Student: The site on this Flavobacteriaceae DUF1330 domain-containing protein mixes greasy side chains, charges and strand backbone. How can a nanobody satisfy all three?

The target: MIYLTVLLYVKKGKEKVFVEYENAVLPILKEHNGVLIHRLRPLEENYIGTSTEEQPYEIHLISFASDQHFKAYLQDSKRASFDALKNESLRLSYIYKGEKL

The starting nanobody: QVQLVESGGGLVQAGDSLRLSCAASGRTFILQSMAWFRQAPGKEREFVAAINWLFDDTYYADSVRGRFTISKDNAKNTVNLRMNSLKSEDTAIYYCAAGRGFTYDSDASQSLFDYWGQGTQVTVSS

Structure prediction before any mutation:
């Protein structure tokens, strides 16, 4: 089992398009033994500490049964069919793969 | 810890084709996107094309869309830029760049890329 932490940065003014994209592609995770464990939106009033770094719009914790299942999700043609929504709304993402301790 | 080396630049005539290559070495497993930027004399460095390594999606500046193609070779850790129908305004130093995040802009900021090559000159004579 692999665990992914995803930081998502959205284009200014395109937040609703991003949510539309996520609503279309997140359900596809289950077709590839993927699980959306957490979907978090950092709130400015809940920020703890000081930072000059840009906050992500959303943070996801996702698991897949294996690297192969994650690769299959990335290559899913149904997911790719929503690329126009992705390209309009998403600016930058980081994906960190970790092991469960 | 990551080094990028461009090759394939040169002098060509308008209408010609040229292929640039960028070889990545070092801790290349941390790279998630690669891009080409260019800088003409007296101008700001501008975005040309990008590719996301895991997703295989590509992005192009409007000025090169349909003429340039970015591609990758996973086995060699290289990114290529095939430039067709070259124009005199394509004359520039072309820089390879690489970042630790995935970019989705057709006008991506230089600040999204952590590593840069030394550049290769492309000169298009009319």
């Amino acid at each position: 089992m692999i665990y992914l932490t995803v930081l998502l940065y959205v284009k200014k003014g395109k937040e609703k398009v991003f949510v539309e994209y996520e609503n279309a592609v997140l359900p596809i995770l289950k077709e590839h033994n993927g699980v959306l464990i957490h979907r978090l939106r950092p709130l400015e009033e809940n920020y703890i500490g000081t930072s000059t770094e840009e906050q992500p719009y959303e943070i996801h914790l996702i698991s897949f049964a294996s690297d192969q299942h994650f690769k299959a999700y990335l290559q899913d043609s149904k997911r790719a069919s929503f690329d126009a929504l992705k390209n309009e709304s998403l600016r930058l993402s980081y994906i960190y793969k970790g092991e469960k301790l | 810890q990551v080094q990028l080396v461009e090759s394939g630049g040169g002098l060509v005539q308008a209408g010609d084709s040229l292929r640039l290559s960028c070889a990545a070495s070092g801790r290349t497993f941390i790279l998630q996107s690669m891009a080409w930027f260019r800088q003409a004399p007296g101008k700001e460095r501008e975005f040309v094309a990008a590719i996301n390594w895991l997703f295989d999606d590509t992005y192009y500046a409007d000025s090169v869309r349909g003429r340039f193609t970015i591609s990758k070779d996973n086995a060699k850790n290289t990114v290529n830029l095939r430039m067709n129908s070259l124009k005199s305004e394509d004359t520039a130093i072309y820089y390879c760049a690489a970042g630790r995040g995935f970019t989705y802009d057709s006008d991506a900021s230089q600040s999204l890329f952590d590593y840069w090559g030394q550049g290769t000159q492309v000169t298009v004579s009319s």

Tutor: We can take it substitution by substitution, numbering each chain sequentially rather than by an antibody scheme. Every structure, gain and loss here is a computational estimate, not a measurement.

Student: In the binder's CDR3, Y104 lies against target K86, L90, R91 and L92, and hydrogen-bonds to S93 and the R91 backbone. With Y104D, gain, loss or no change?

Tutor: A large predicted loss, with no reliable placement on the target. A short, charged aspartate probably cannot replace the ring's broad contact.

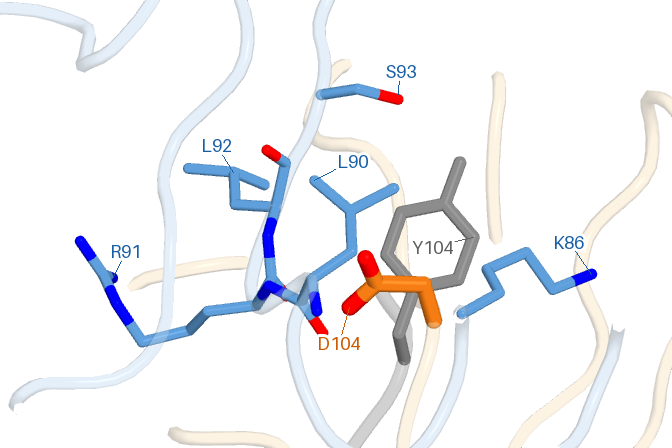
Y104D overlaid on the earlier pose near target K86 and L90 to S93, with the old side chain gray, the new orange and the target blue. Each close-up shows one of several predicted models, with close polar atoms joined by dashes; a bond that most other predictions lack is treated as absent in the text.

Student: G99 in CDR3 makes no steady contact. Does G99S gain or lose affinity?

Tutor: It gains greatly in the model and becomes the current lead. Serine only grazes target L92, but binder L54 trades target F70 for I95, F55 adds target R79 and K86, and L112 loosens from L92. Replacing flexible glycine may settle the loop and reseat the binder.

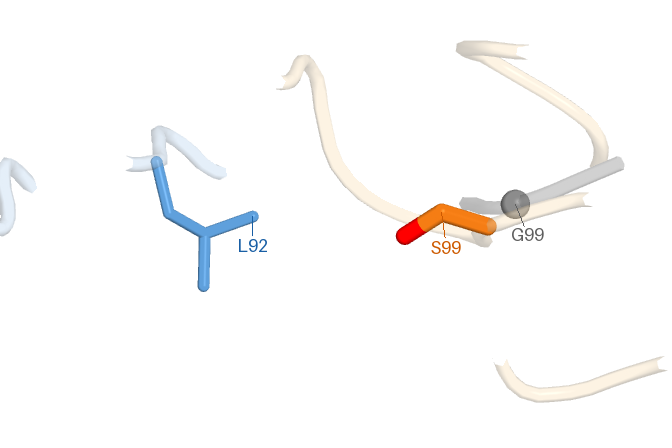
G99S beside target L92.

Student: Y59 in CDR2 touches and hydrogen-bonds to target N87, while R100 in CDR3 brushes target Y94. What is expected of Y59M with R100I?

Tutor: Likely a heavy loss. Isoleucine settles against Y94, but methionine, lacking a hydroxyl, lets go of N87, and binder L54, F55 and Y104 shed contacts. Either substitution could be responsible.

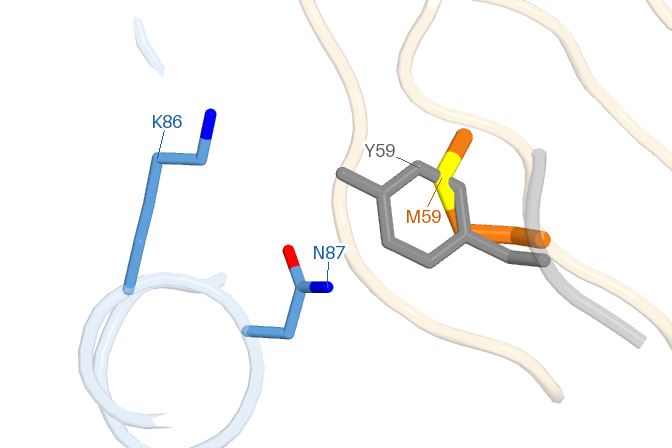
Y59M with target K86 and N87.

Student: How does binding shift if Y59W alone replaces that partner of N87?

Tutor: Far downward in the prediction, with no dependable pose. Tryptophan is aromatic too, but its bulk and differently placed donor may not suit N87.

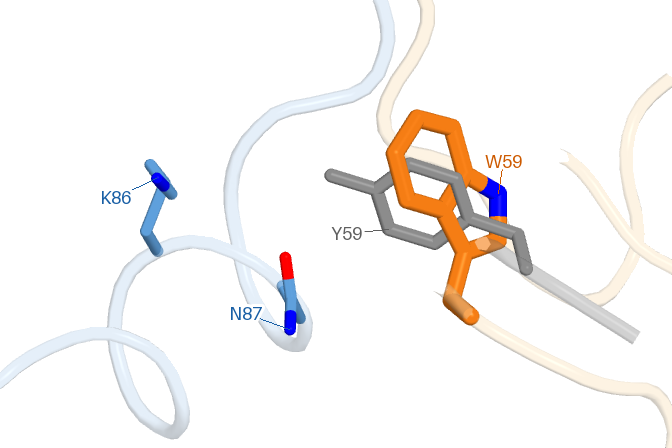
Y59W near target K86 and N87.

Student: L54 in CDR2 rests on target L74 and I95, and R100 skims Y94. How do L54N and R100Q together affect recognition?

Tutor: Predicted recognition suffers badly, and the placement is uncertain. A polar amide seems ill suited to that greasy patch, though losing the arginine may also matter.

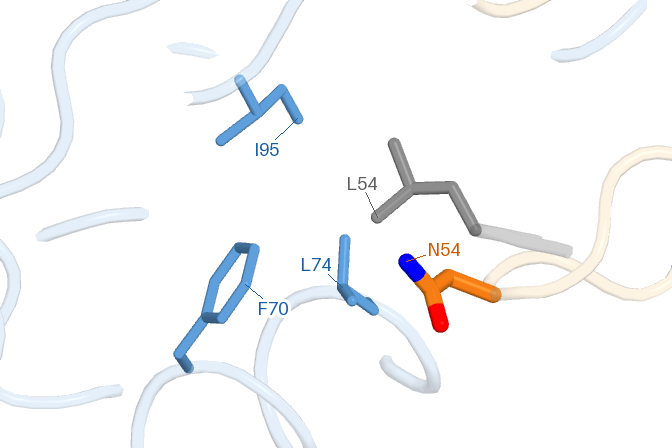
L54N overlaid on the earlier pose, with target F70, L74 and I95.

Student: F55 in CDR2 spans target L74, R79 and K86. Gain or loss with F55I?

Tutor: A large computed loss. Isoleucine keeps only L74, while binder L54 leaves I95 and Y104 loses its backbone bond to R91. The ring probably supplies the reach to meet the long basic side chains.

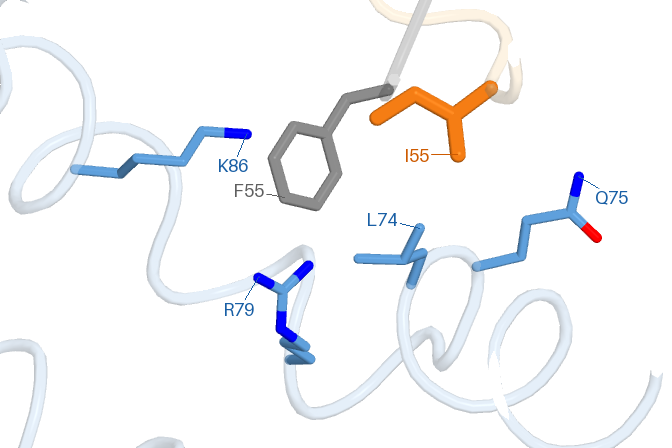
F55I among target L74, Q75, R79 and K86.

Student: R100 has just that light touch on Y94. Does R100N alone raise or lower affinity?

Tutor: It lowers predicted affinity sharply and leaves no trustworthy pose. So faint a contact doesn't explain this; the arginine may support the loop's shape.

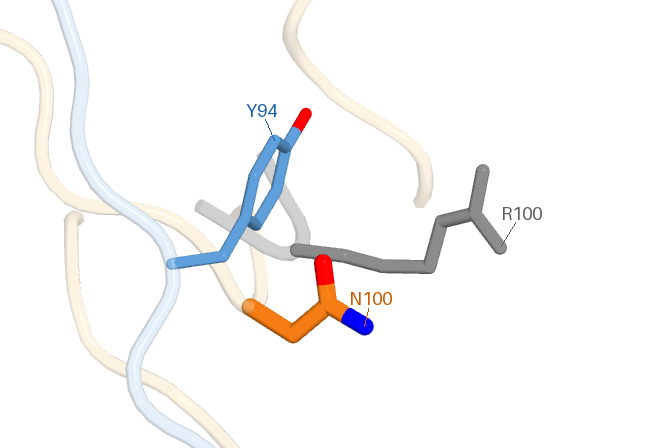
R100N near target Y94.

Student: In CDR3, A108 has no steady contact and L112 grazes target R91 and L92. What should A108P with L112D do?

Tutor: Binding is likely to improve, and this variant becomes the current lead. Aspartate forms a salt bridge with R91, while proline stays off the target and may stiffen the loop. Their contributions can't be separated.

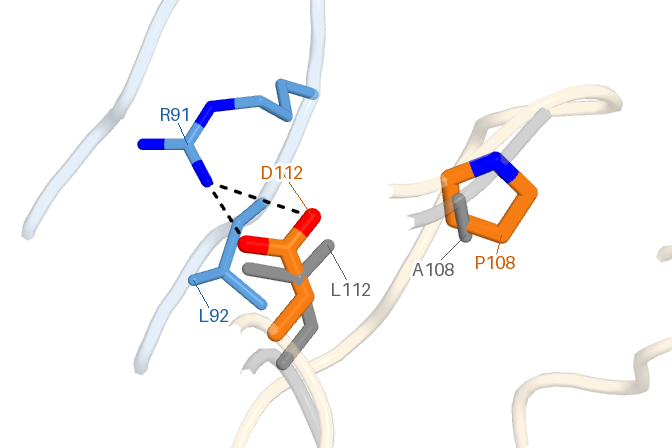
L112D and A108P, with target R91 and L92.

Student: F55 now contacts L74 and R79. F102 in CDR3 leans on target I95 and pairs its backbone with S93. Which way do F55Y and F102M shift binding?

Tutor: Downward, by the model. Tyrosine keeps both contacts, and methionine keeps the backbone bond but loses I95. That lost packing is a plausible cause, though the added hydroxyl may contribute.

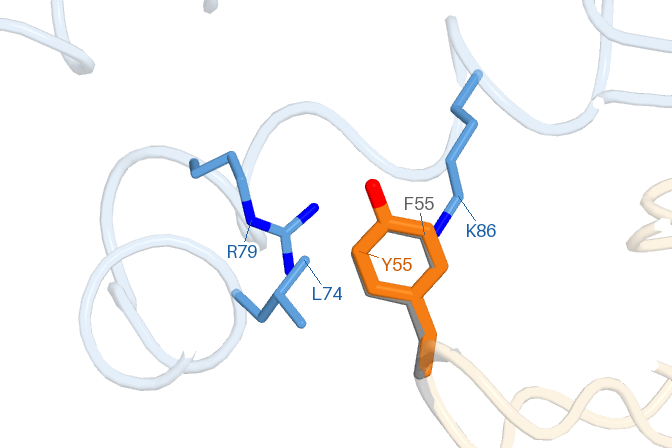
F55Y with target L74, R79 and K86.

Student: S99 only brushes L92. What does S99Y do for recognition?

Tutor: It suffers greatly in the prediction, although tyrosine meets target L92 and Y94 and hydrogen-bonds to the latter. The contacts don't explain the loss; perhaps the bulk strains the loop.

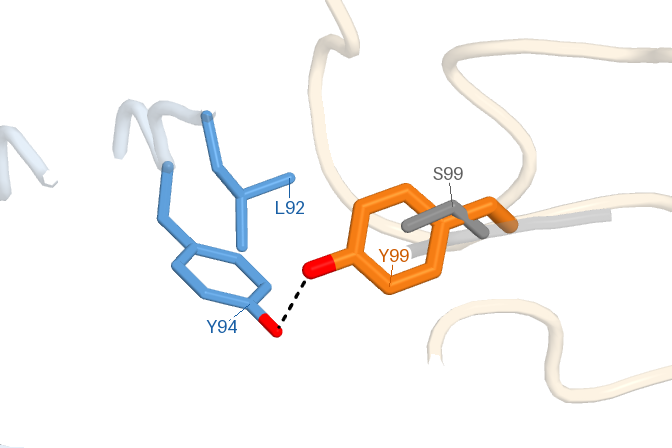
S99Y beside target L92 and Y94.

Student: Y59 hydrogen-bonds to N87, and Y104 covers K86 and L90 through S93. Gain or loss from Y59H with Y104M?

Tutor: A large predicted loss. Histidine touches N87 without the hydrogen bond, and methionine retains only L90 and the R91 backbone bond. Both positions give something up, so either may be costly.

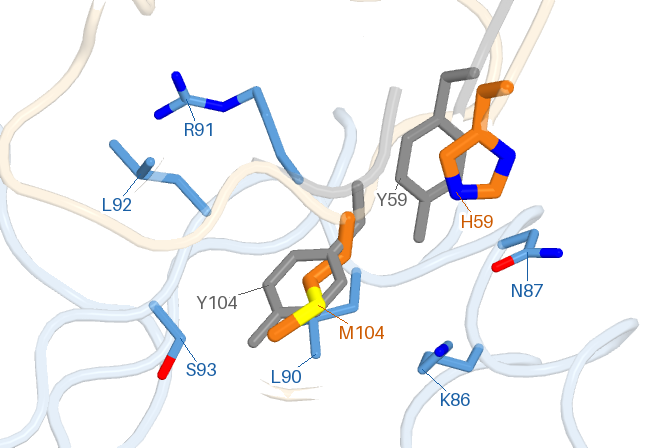
Y104M and Y59H, with target K86, N87 and L90 to S93.

Student: T103 in CDR3 lightly touches R91 and L92, and D112 pairs with R91. How does affinity fare with T103D and D112L?

Tutor: Computed affinity falls steeply, with no convincing pose. The salt-bridging carboxylate is removed and another lands near greasy L92, and either could hurt.

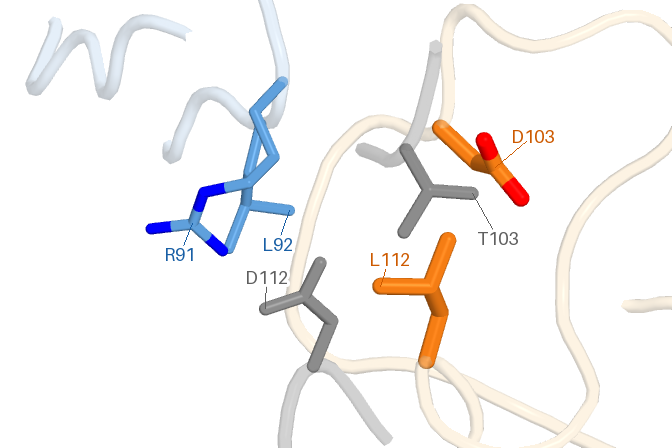
D112L and T103D near target R91 and L92.

Student: Is Y104M alone expected to keep binding, given the tyrosine's contacts from K86 to S93?

Tutor: It is likely to lose a great deal. Methionine holds K86, L90 and the R91 backbone bond, but misses the packing along R91 to S93 and the S93 hydrogen bond. Like aspartate, it lacks the ring and hydroxyl that this spot seems to need.

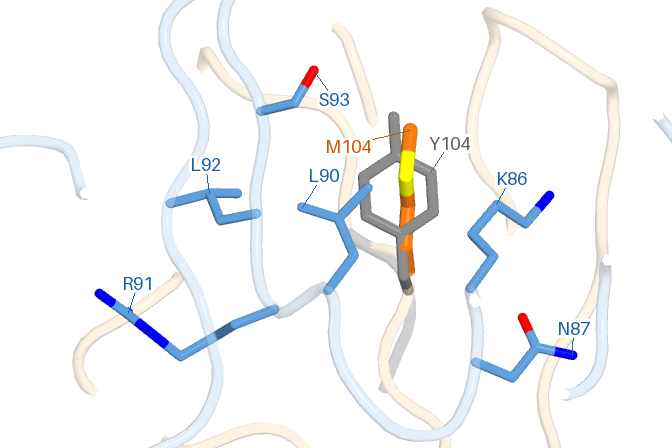
Y104M with target K86, N87 and L90 to S93.

Student: F102 meets I95 and the S93 backbone. Does F102Y shift binding?

Tutor: Strongly downward, in the model. Both contacts remain, but binder L54 loses I95 and F55 loses R79. The hydroxyl may nudge CDR2 out of place.

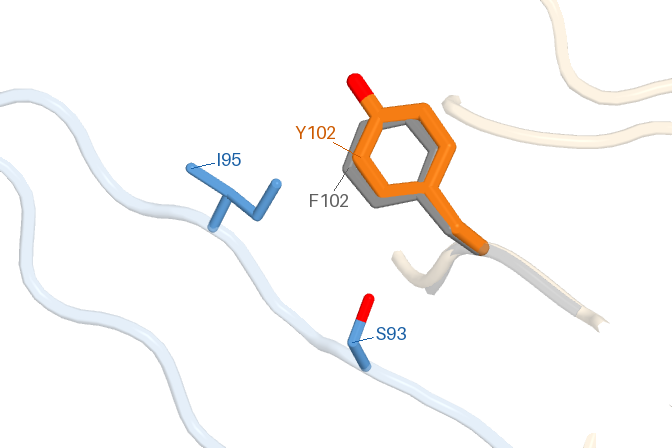
F102Y beside target S93 and I95.

Student: F55 lies on L74 and R79, while D57 in CDR2 forms a salt bridge with target K86 and sits near target D83, a like charge. How is recognition with F55Y and D57L?

Tutor: Predicted to be much poorer. Leucine makes no steady contact, tyrosine only skims its partners, and L54 loses I95. The salt bridge may outweigh any repulsion from D83, but F55Y clouds that reading.

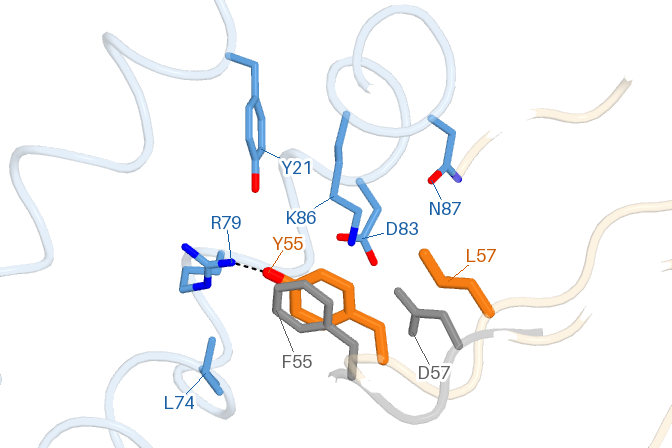
F55Y and D57L among target Y21, L74, R79, D83, K86 and N87.

Student: Back to F102, against I95 and backbone-bonded to S93. Gain or loss with F102I?

Tutor: A predicted gain, making this the current lead. The contacts are unchanged, so they don't explain it. Isoleucine branches at its beta carbon and favors extended backbone, which may help it pair with the target strand.

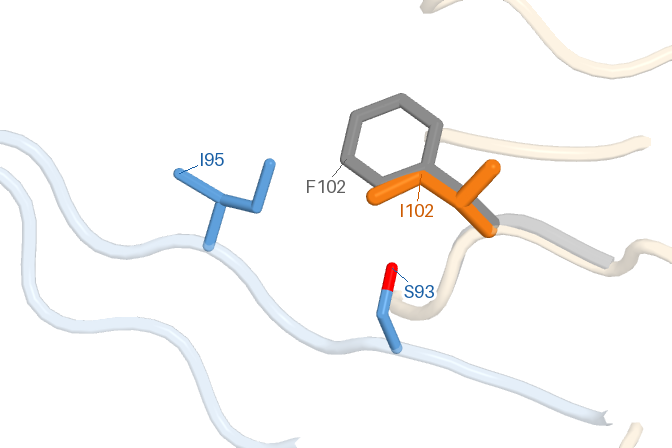
F102I beside target S93 and I95.

Student: I102 holds those same two contacts. Does I102L gain or lose affinity?

Tutor: It loses in the prediction. Leucine keeps both, but binder L54 slips off I95. Since the two are isomers, shape presumably matters more here than greasiness alone.

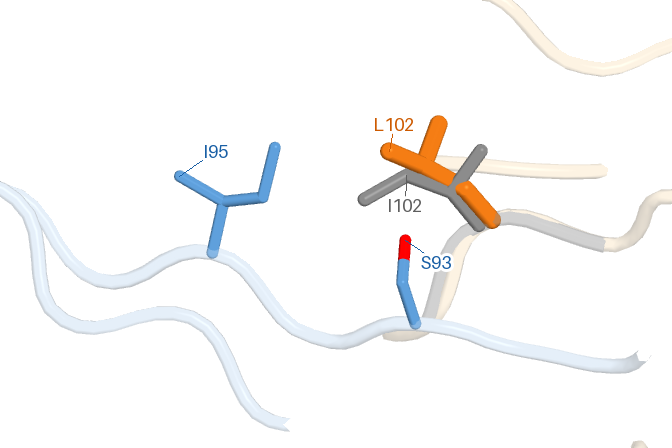
I102L beside target S93 and I95.

Student: Which design is best overall, and what does this target want?

Tutor: The best carries G99S, F102I, A108P and L112D. It is predicted to bind far better than the start, with a confidently modelled interface.

Its sequence: QVQLVESGGGLVQAGDSLRLSCAASGRTFILQSMAWFRQAPGKEREFVAAINWLFDDTYYADSVRGRFTISKDNAKNTVNLRMNSLKSEDTAIYYCAASRGITYDSDPSQSDFDYWGQGTQVTVSS

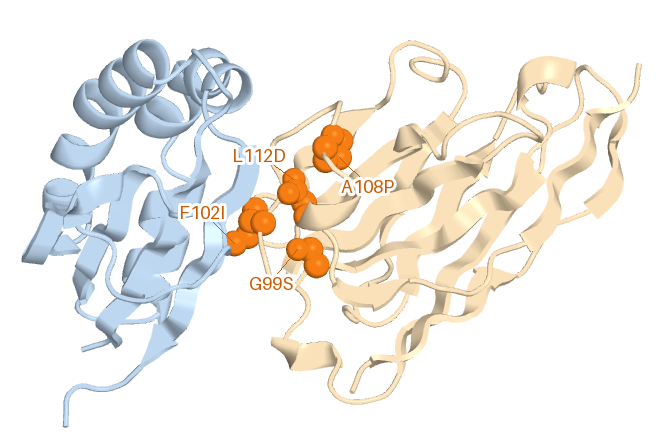
The final complex, with the target pale blue, the binder pale orange and side chains that differ from the start as orange spheres.

Tutor: The predictions favor a CDR3 that pairs with the target's strand backbone at R91 and S93, using tyrosine at binder position 104 for broad packing and a hydrogen bond, and isoleucine at 102 against target I95. They favor small serine at 99, arginine kept at 100 and, as a pair, proline at 108 with aspartate at 112 facing target R91.

In CDR2, they favor phenylalanine at 55 over target L74 and R79, and tyrosine at 59 for target N87. Leucine at 54 on the greasy patch and aspartate at 57 opposite target K86 also look worth keeping, though neither is changed alone. They disfavor bulk at 99, tryptophan at 59, tyrosine at 102, and giving up the rings at 55 and 104.